# Reading a minibinder's interface with UNC119A

A tyrosine on a strand of the target, protein unc-119 homolog A (UNC119A), offers its aromatic side chain to the hydrophobic face of a 77-residue minibinder's helix. The binder's second and third strands also pair with target strands through backbone hydrogen bonds.

Target sequence: MESGTVLFEITKPPASEREHGGKKATNAGRFYQFTPAFLRLRQVGATVEFTVGEKPIGHFRMIERHYFRDQLLKSFDFQFGFCIPSSKNTCEHIYEFPQLSEDLIQEMILHPYETQSDSFYFVDNKLVMHNKADYSYSGGP

Starting binder: PRRRRLRIILVYDADGEEGTDTLIIEIRAPDVDLRPLAEAGADLLLFIAAILGDGDIDYDSPLPSNGWTVRVEEEDE

Folding the sequences together gives this model.
């Protein structure tokens, strides 16, 4: 089997070109439709290879928290230190997920978009971006 | 469950040459549709590119470039 088998490609249009259900396009929300199988993930490794512009970056941090209603499910903390300007950099994290109870999994499947995340992005300890997302786990098998 | 290694590649134009940023995700899961994971990963890469690139960033700004393509590949190890 050849390495790097392409599964599919998608083209991301500019955010302003998509309107759904009369809602405004804002930085306040994203909607993701997952299948129930994703609720059983136990460990996720994430490696980001990224390019830094001409401005020096002393520290980058992203904190993301996931909730079902008012219950905190999990938190992610992704960060790296000084990056040389105009360079390509790599950062790796491994996240362990708690095993969700069967009752909680069923509640999340039955209540689409009541699972939510908040993502906070910091550069040099200053908040520069905040995004929210709502999650469905009702799709597919 | 078998280990799956997913490469999400954001392709963009950098000074007339093709550039890429990459998110590699490794999971142990049954065979599932990876499209929503790729969409979320592509959004993450776009946010990182916007934040780390040259220019102003705020919550209401469009993402920094047009013509972004996300390619999703699966690797065996």

That tyrosine is Tyr121, and binder residues Leu44, Phe47 and Ile51 gather around it. All structures and binding effects here are computed predictions, not measurements. Each trial mutates the baseline, meaning the best design so far, and is compared with it.

## Trial 1: T22V, I24T, D43G

With T22V, I24T and D43G, computed binding goes down sharply. In the baseline, binder Thr22 and Ile24 pair with the backbone of target Glu49 and Thr47, while binder Asp43 forms a salt bridge with target Arg30 and a hydrogen bond with target Tyr32. Glycine cannot make those side-chain bonds and tends to loosen helices. However, the variant has no reliable modeled placement, so the cause stays open.

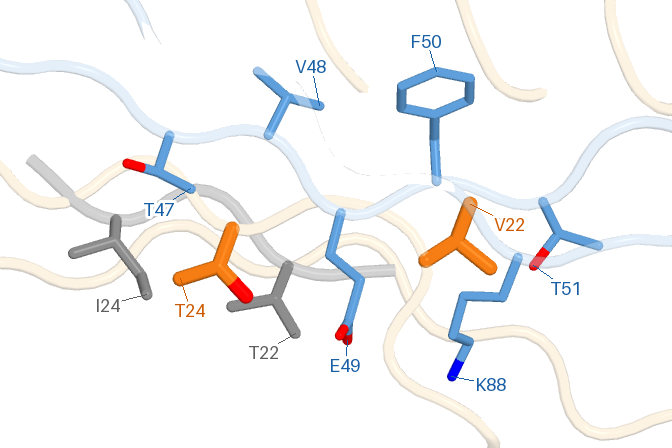
I24T and T22V, overlaid on the baseline pose near target Thr47, Glu49 and Lys88, with old side chains gray, new ones orange and target residues blue. These views use one predicted model apiece and draw its polar contacts as dashes; some don't hold up in repeat predictions, and the text doesn't count them.

## Trial 2: L6D, I27V, L44Y

The combination L6D, I27V and L44Y underperforms badly in silico. Binder Leu6 originally grazes target Leu7, Ile27 rests against target Val44, and Leu44 meets target Tyr121. No trustworthy complex emerges for the variant. A new charge, a shorter side chain and a bulky ring could each disturb hydrophobic packing, but their effects cannot be separated.

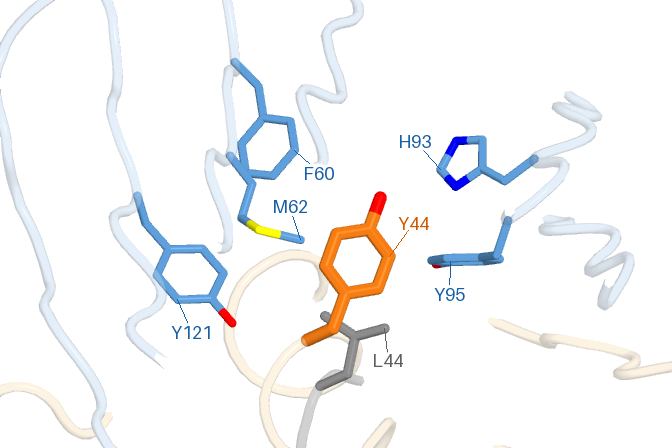
L44Y among target Phe60, Met62, Tyr95 and Tyr121.

## Trial 3: I24T, E26W, P62L

The calculation favors I24T, E26W and P62L, and all three enter the baseline. Binder Trp26 keeps the backbone bond to target Gly45 and adds packing against that glycine and target Gln43. Binder Leu62 reaches target Met129, where proline had no lasting contact, although binder Tyr59 lets go of that methionine.

Binder Thr24 preserves the pairing with target Thr47, so I24T is tolerated in this company. The added nonpolar packing plausibly explains the gain, since glycine leaves room for a broad ring and methionine suits leucine, but no mutation is isolated.

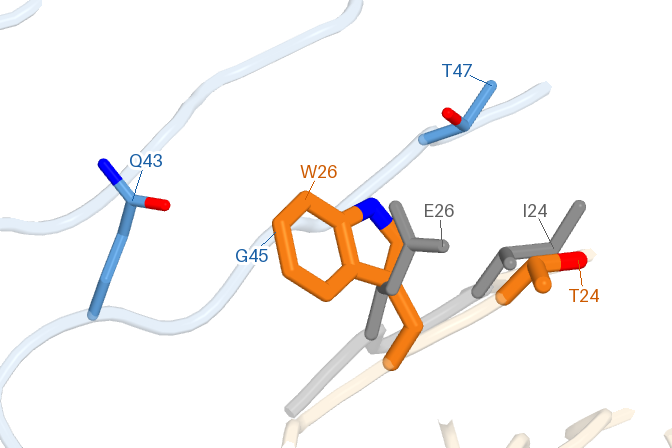
E26W and I24T beside target Gln43, Gly45 and Thr47.

## Trial 4: D33N, L37F

Computed binding goes down with D33N and L37F. Binder position 33 only brushes the target in either form. Binder Phe37 keeps leucine's contact with target Phe38 and adds target Phe34 and Val44, while binder Arg35 loses its hydrogen bond to the backbone of target Leu7. The larger ring may nudge the helix out of place: touching more residues need not mean fitting better.

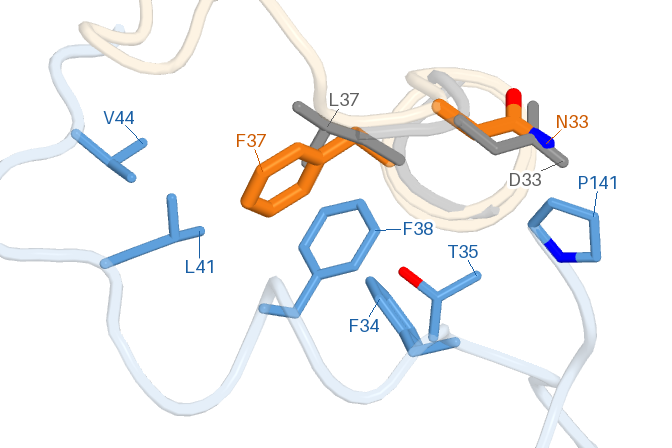
L37F and D33N with target Phe34, Phe38, Val44 and Pro141.

## Trial 5: D21H, I48N

D21H with I48N is strongly disfavored by the calculation. Binder His21 retains aspartate's contacts with target Phe50 and Thr51. Binder Ile48 has no persistent contact in this baseline, and its replacement skims target Val48, Phe60 and Tyr121. Placing a polar amide in such oily surroundings may be costly, because it gives up water without gaining good partners.

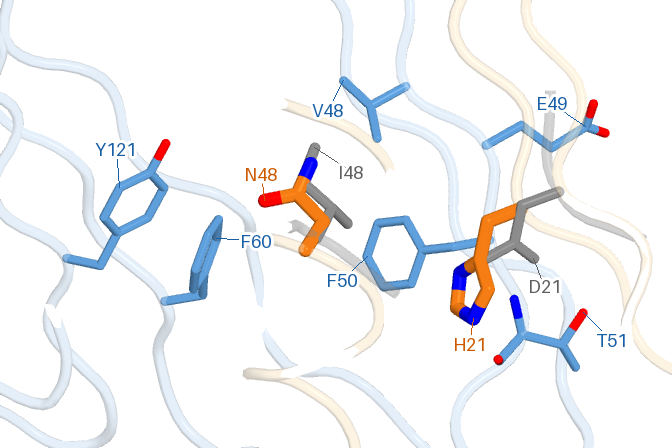
D21H and I48N near target Phe50, Thr51, Phe60 and Tyr121.

## Trial 6: T22R, V72F, E73N

After T22R, V72F and E73N, computed binding falls steeply. In the baseline, binder Thr22 bonds to target Glu49 both through backbone pairing and through a side-chain hydrogen bond. Binder Val72 pairs with target Leu7 and Phe8, and Glu73 lies against target Val6. Arginine might seem a natural partner for glutamate, but both pairing strands change at once, and the model cannot place the variant with confidence.

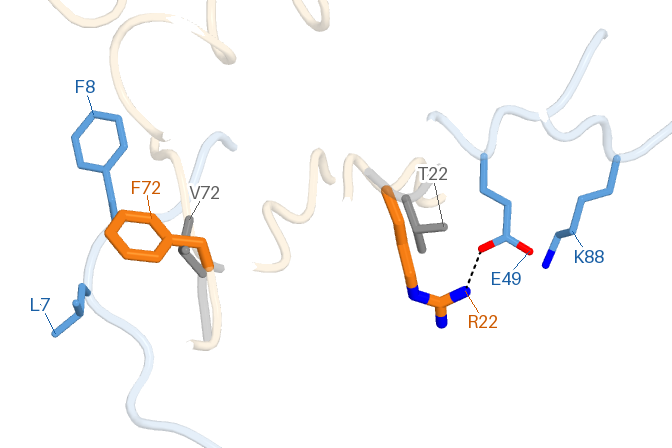
V72F and T22R with target Leu7, Phe8, Glu49 and Lys88.

## Trial 7: D43T, L62A

D43T and L62A leave computed binding about level, and the baseline stays. Binder Thr43 leans on target Arg30, giving up aspartate's salt bridge and its bond to target Tyr32. Binder Ala62 still reaches target Met129, and binder Glu39 now meets target Tyr32. Neither the salt bridge nor leucine's full length appears essential, though opposing effects could cancel.

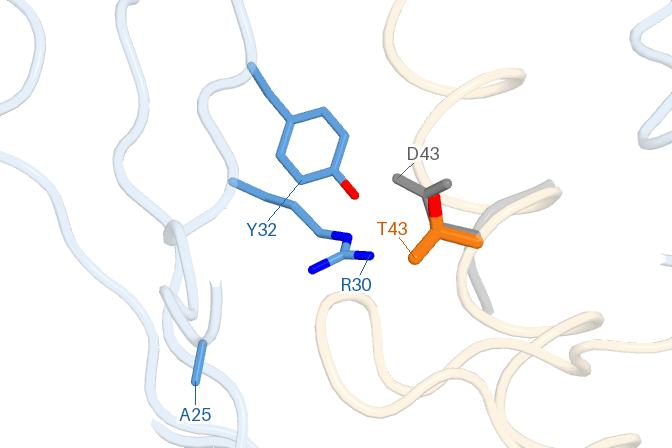
D43T beside target Ala25, Arg30 and Tyr32.

## Trial 8: L23G, I27A

The variant carrying L23G and I27A underperforms by a wide margin in silico. Binder Ile27 sits against target Leu41 and Val44, whereas alanine only grazes target Gln43 and Val44. Binder position 23 makes light contact before and after, but glycine is a poor strand former. Lost packing and a floppier second strand are both reasonable explanations.

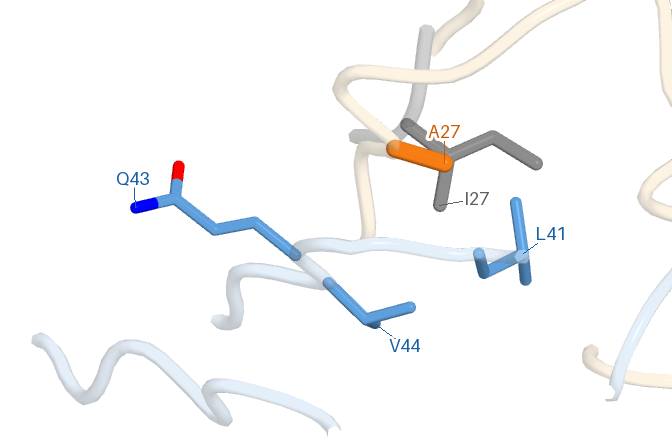
I27A facing target Leu41, Gln43 and Val44.

## Trial 9: T22N, T24V, L37V

The calculation heavily disfavors T22N, T24V and L37V. The two binder threonines pair with target Glu49 and Thr47 in the baseline, and Leu37 contacts target Phe38. The variant's placement is too uncertain to reveal new contacts. In general, asparagine suits strands less than threonine does, and valine suits helices less than leucine does, so local structure may suffer.

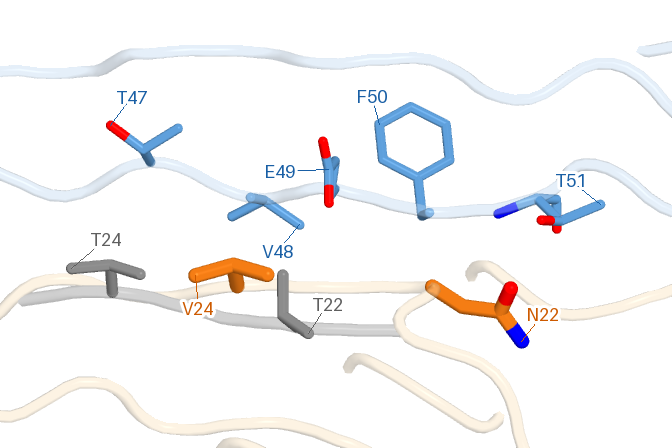
T24V and T22N, overlaid on the baseline pose along target Thr47, Glu49 and Thr51.

## Trial 10: G53S, D60L, R71Y

Together, G53S, D60L and R71Y lower computed binding. Binder position 53 has no stable contact either way, and position 60 trades glancing contacts with target His20 and Thr26 for one with target Arg18. Binder Tyr71 keeps arginine's packing with target Glu9 but loses target Val6. Removing a positive charge near that glutamate may contribute, as may the lost bond from binder Thr69 to target Thr11.

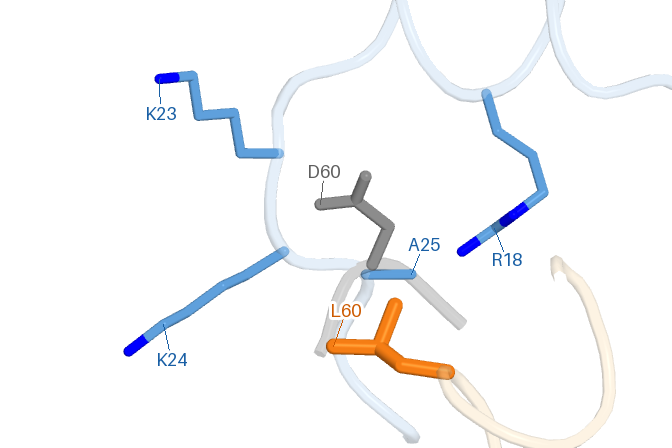
D60L near target Arg18, Lys23 and Lys24, with the old binder overlaid on the new pose.

## Trial 11: L23A, F47L, R71F

The set L23A, F47L and R71F underperforms in silico. Binder Phe47 spans target Tyr121, Met129 and Asn131, and the smaller leucine no longer reaches the asparagine. Binder Phe71, like tyrosine before it, keeps target Glu9 and loses target Val6. Binder Ala23 settles onto target Val48, which leucine only brushed, but apparently this does not offset the losses.

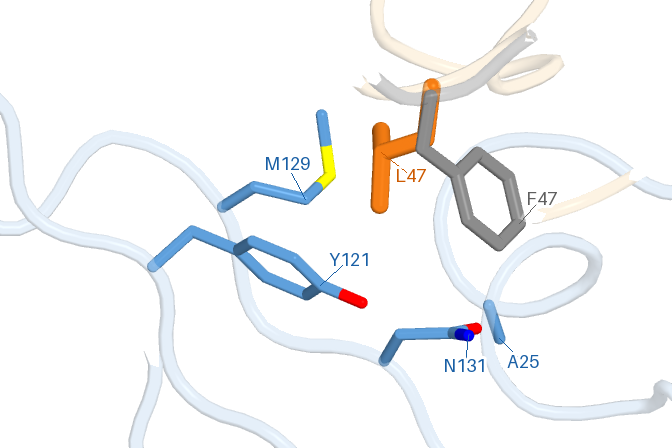
F47L against target Tyr121, Met129 and Asn131.

## Trial 12: I25V, S65N, E75Y

I25V, S65N and E75Y are disfavored by the calculation. Binder Val25 skims target Val44, Gly45 and Ala46, as isoleucine does. The other two positions tighten previously faint contacts: binder Asn65 makes a backbone hydrogen bond to target Lys12, and Tyr75 lies over target Ser3 and Gly4, bonding to the latter. Binder Val32 loses target Ala37, but the contacts do not clearly explain the decline.

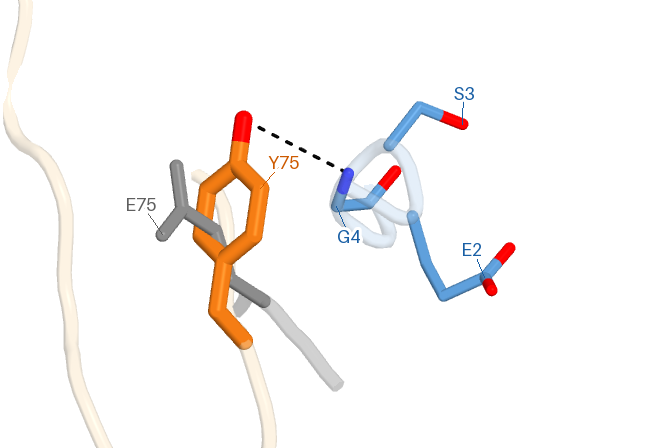
E75Y next to target Glu2, Ser3 and Gly4.

## Trial 13: I25W, L37H, A42T

Computed binding drops far below the baseline with I25W, L37H and A42T. Binder Trp25 presses on target Val44 and Ala46, which isoleucine scarcely reaches. Binder His37 stays on target Phe38 but is more polar than leucine, and Thr42 weakens alanine's contact with target Phe8. Crowding on the strand and a poorer helix fit could both contribute.

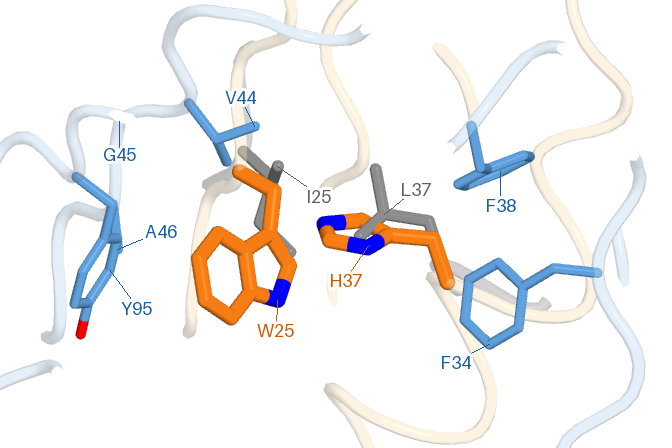
I25W and L37H among target Phe34, Phe38, Val44 and Ala46.

## Trial 14: T22I, I25W

Pairing T22I with I25W gives a design that greatly underperforms in silico. Binder Ile22 keeps the backbone pairing with target Glu49 but, lacking a hydroxyl, loses the additional hydrogen bond. Binder Trp25 contacts target Val44, Ala46 and Tyr95, while binder Ala42 leaves target Phe8. Both Trp25 variants fare poorly, suggesting that the ring is too large here, although neither tests it alone.

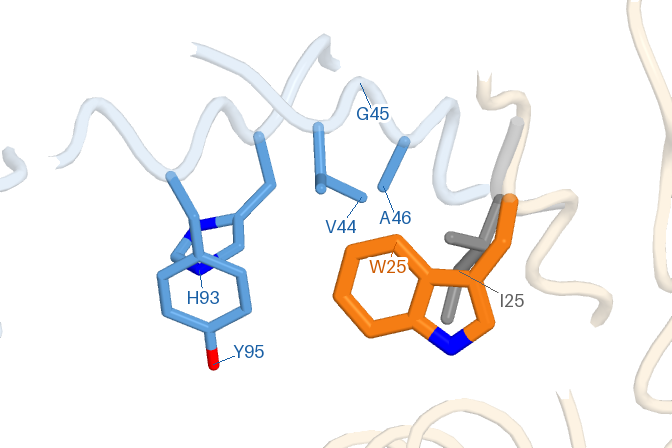
I25W with target Val44, Ala46, His93 and Tyr95.

## Trial 15: G19K, L63Y

With G19K and L63Y, computed binding goes up, and both mutations join the baseline. Neither original residue has a sustained target contact. Binder Tyr63 now lies against target Arg30, a sensible match because aromatic rings interact well with arginine's flat, charged end. Binder Lys19 only brushes target Thr51, but binder Tyr12 and Asp21 gain hydrogen bonds to that threonine.

Elsewhere, binder Ile48 regains target Phe50, and binder Leu37 slips off target Phe38. Either mutation, or both, could account for the improvement.

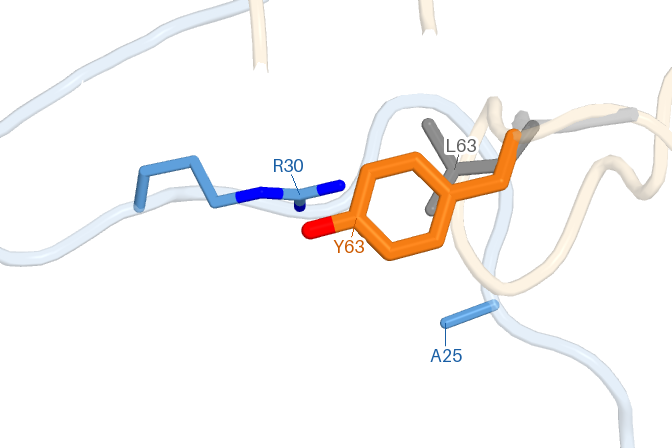
L63Y beside target Ala25 and Arg30.

## Trial 16: E39F, G53N, E73Q

The calculation is about indifferent to E39F, G53N and E73Q, so they are not carried forward. Binder Phe39 and Gln73 keep the glutamates' contacts with target Phe8 and Val6, respectively, and binder position 53 remains only lightly engaged. Binder Arg35 loses its hold on target Leu7 and Phe8 with no evident net cost.

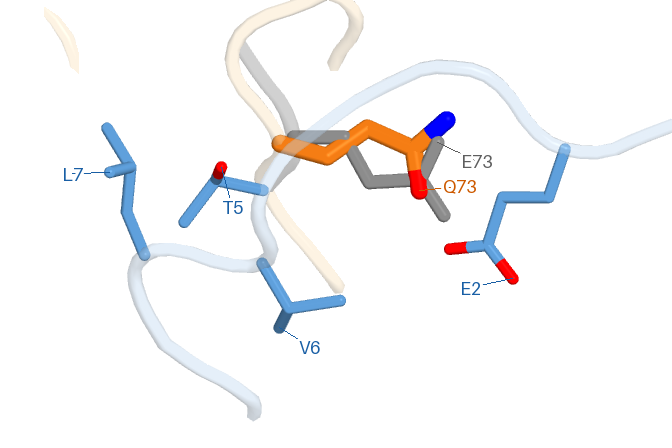
E73Q near target Thr5, Val6 and Leu7.

## The resulting design

The best design overall comes from trial 15. It carries G19K, I24T, E26W, P62L and L63Y, and far outperforms the starting binder in silico, with a confidently predicted interface.

Final binder: PRRRRLRIILVYDADGEEKTDTLTIWIRAPDVDLRPLAEAGADLLLFIAAILGDGDIDYDSLYPSNGWTVRVEEEDE

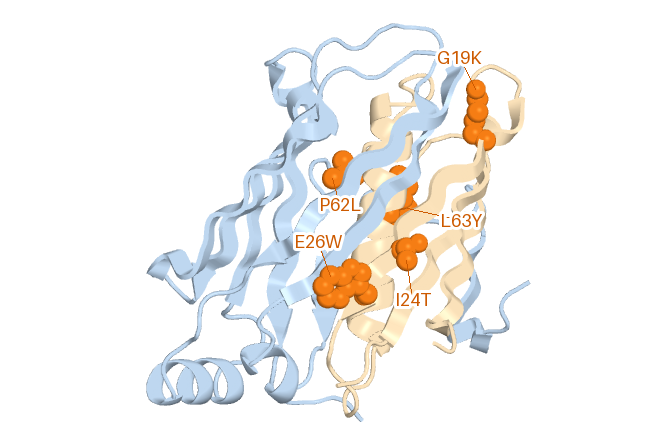
The whole final complex, with the target pale blue, the binder pale orange and side chains that differ from the start as orange spheres.

## What this target wants from a binder

The predictions favor backbone pairing along two strands. Binder Thr22, Thr24 and Trp26 follow target Glu49, Thr47 and Gly45, while binder Trp68, Val70, Val72 and Glu74 follow the target strand from Lys12 to Thr5. Threonine is the safest choice at binder position 22, since every variant replacing it does far worse, though always alongside other mutations.

On the helix, the favored designs keep hydrophobic Leu44, Phe47, Ile48, Ile51 and Leu52 against the target patch around Phe50, Phe60, Tyr121 and Met129. They also keep binder Ile27 against target Val44. The favored additions, each tested in a group, include tryptophan at binder position 26 over target Gly45, a nonpolar side chain at 62 by target Met129, and tyrosine at 63 against target Arg30. The acidic groups at binder positions 39, 43 and 73 look negotiable.

The disfavored combinations suggest avoiding glycine at binder position 23, tryptophan at 25, smaller side chains at 27 or 47, a polar residue at 48, aromatics at 71 and replacements for Leu37. Overall, the predictions favor extra packing that leaves the paired strands and the hydrophobic helix face intact.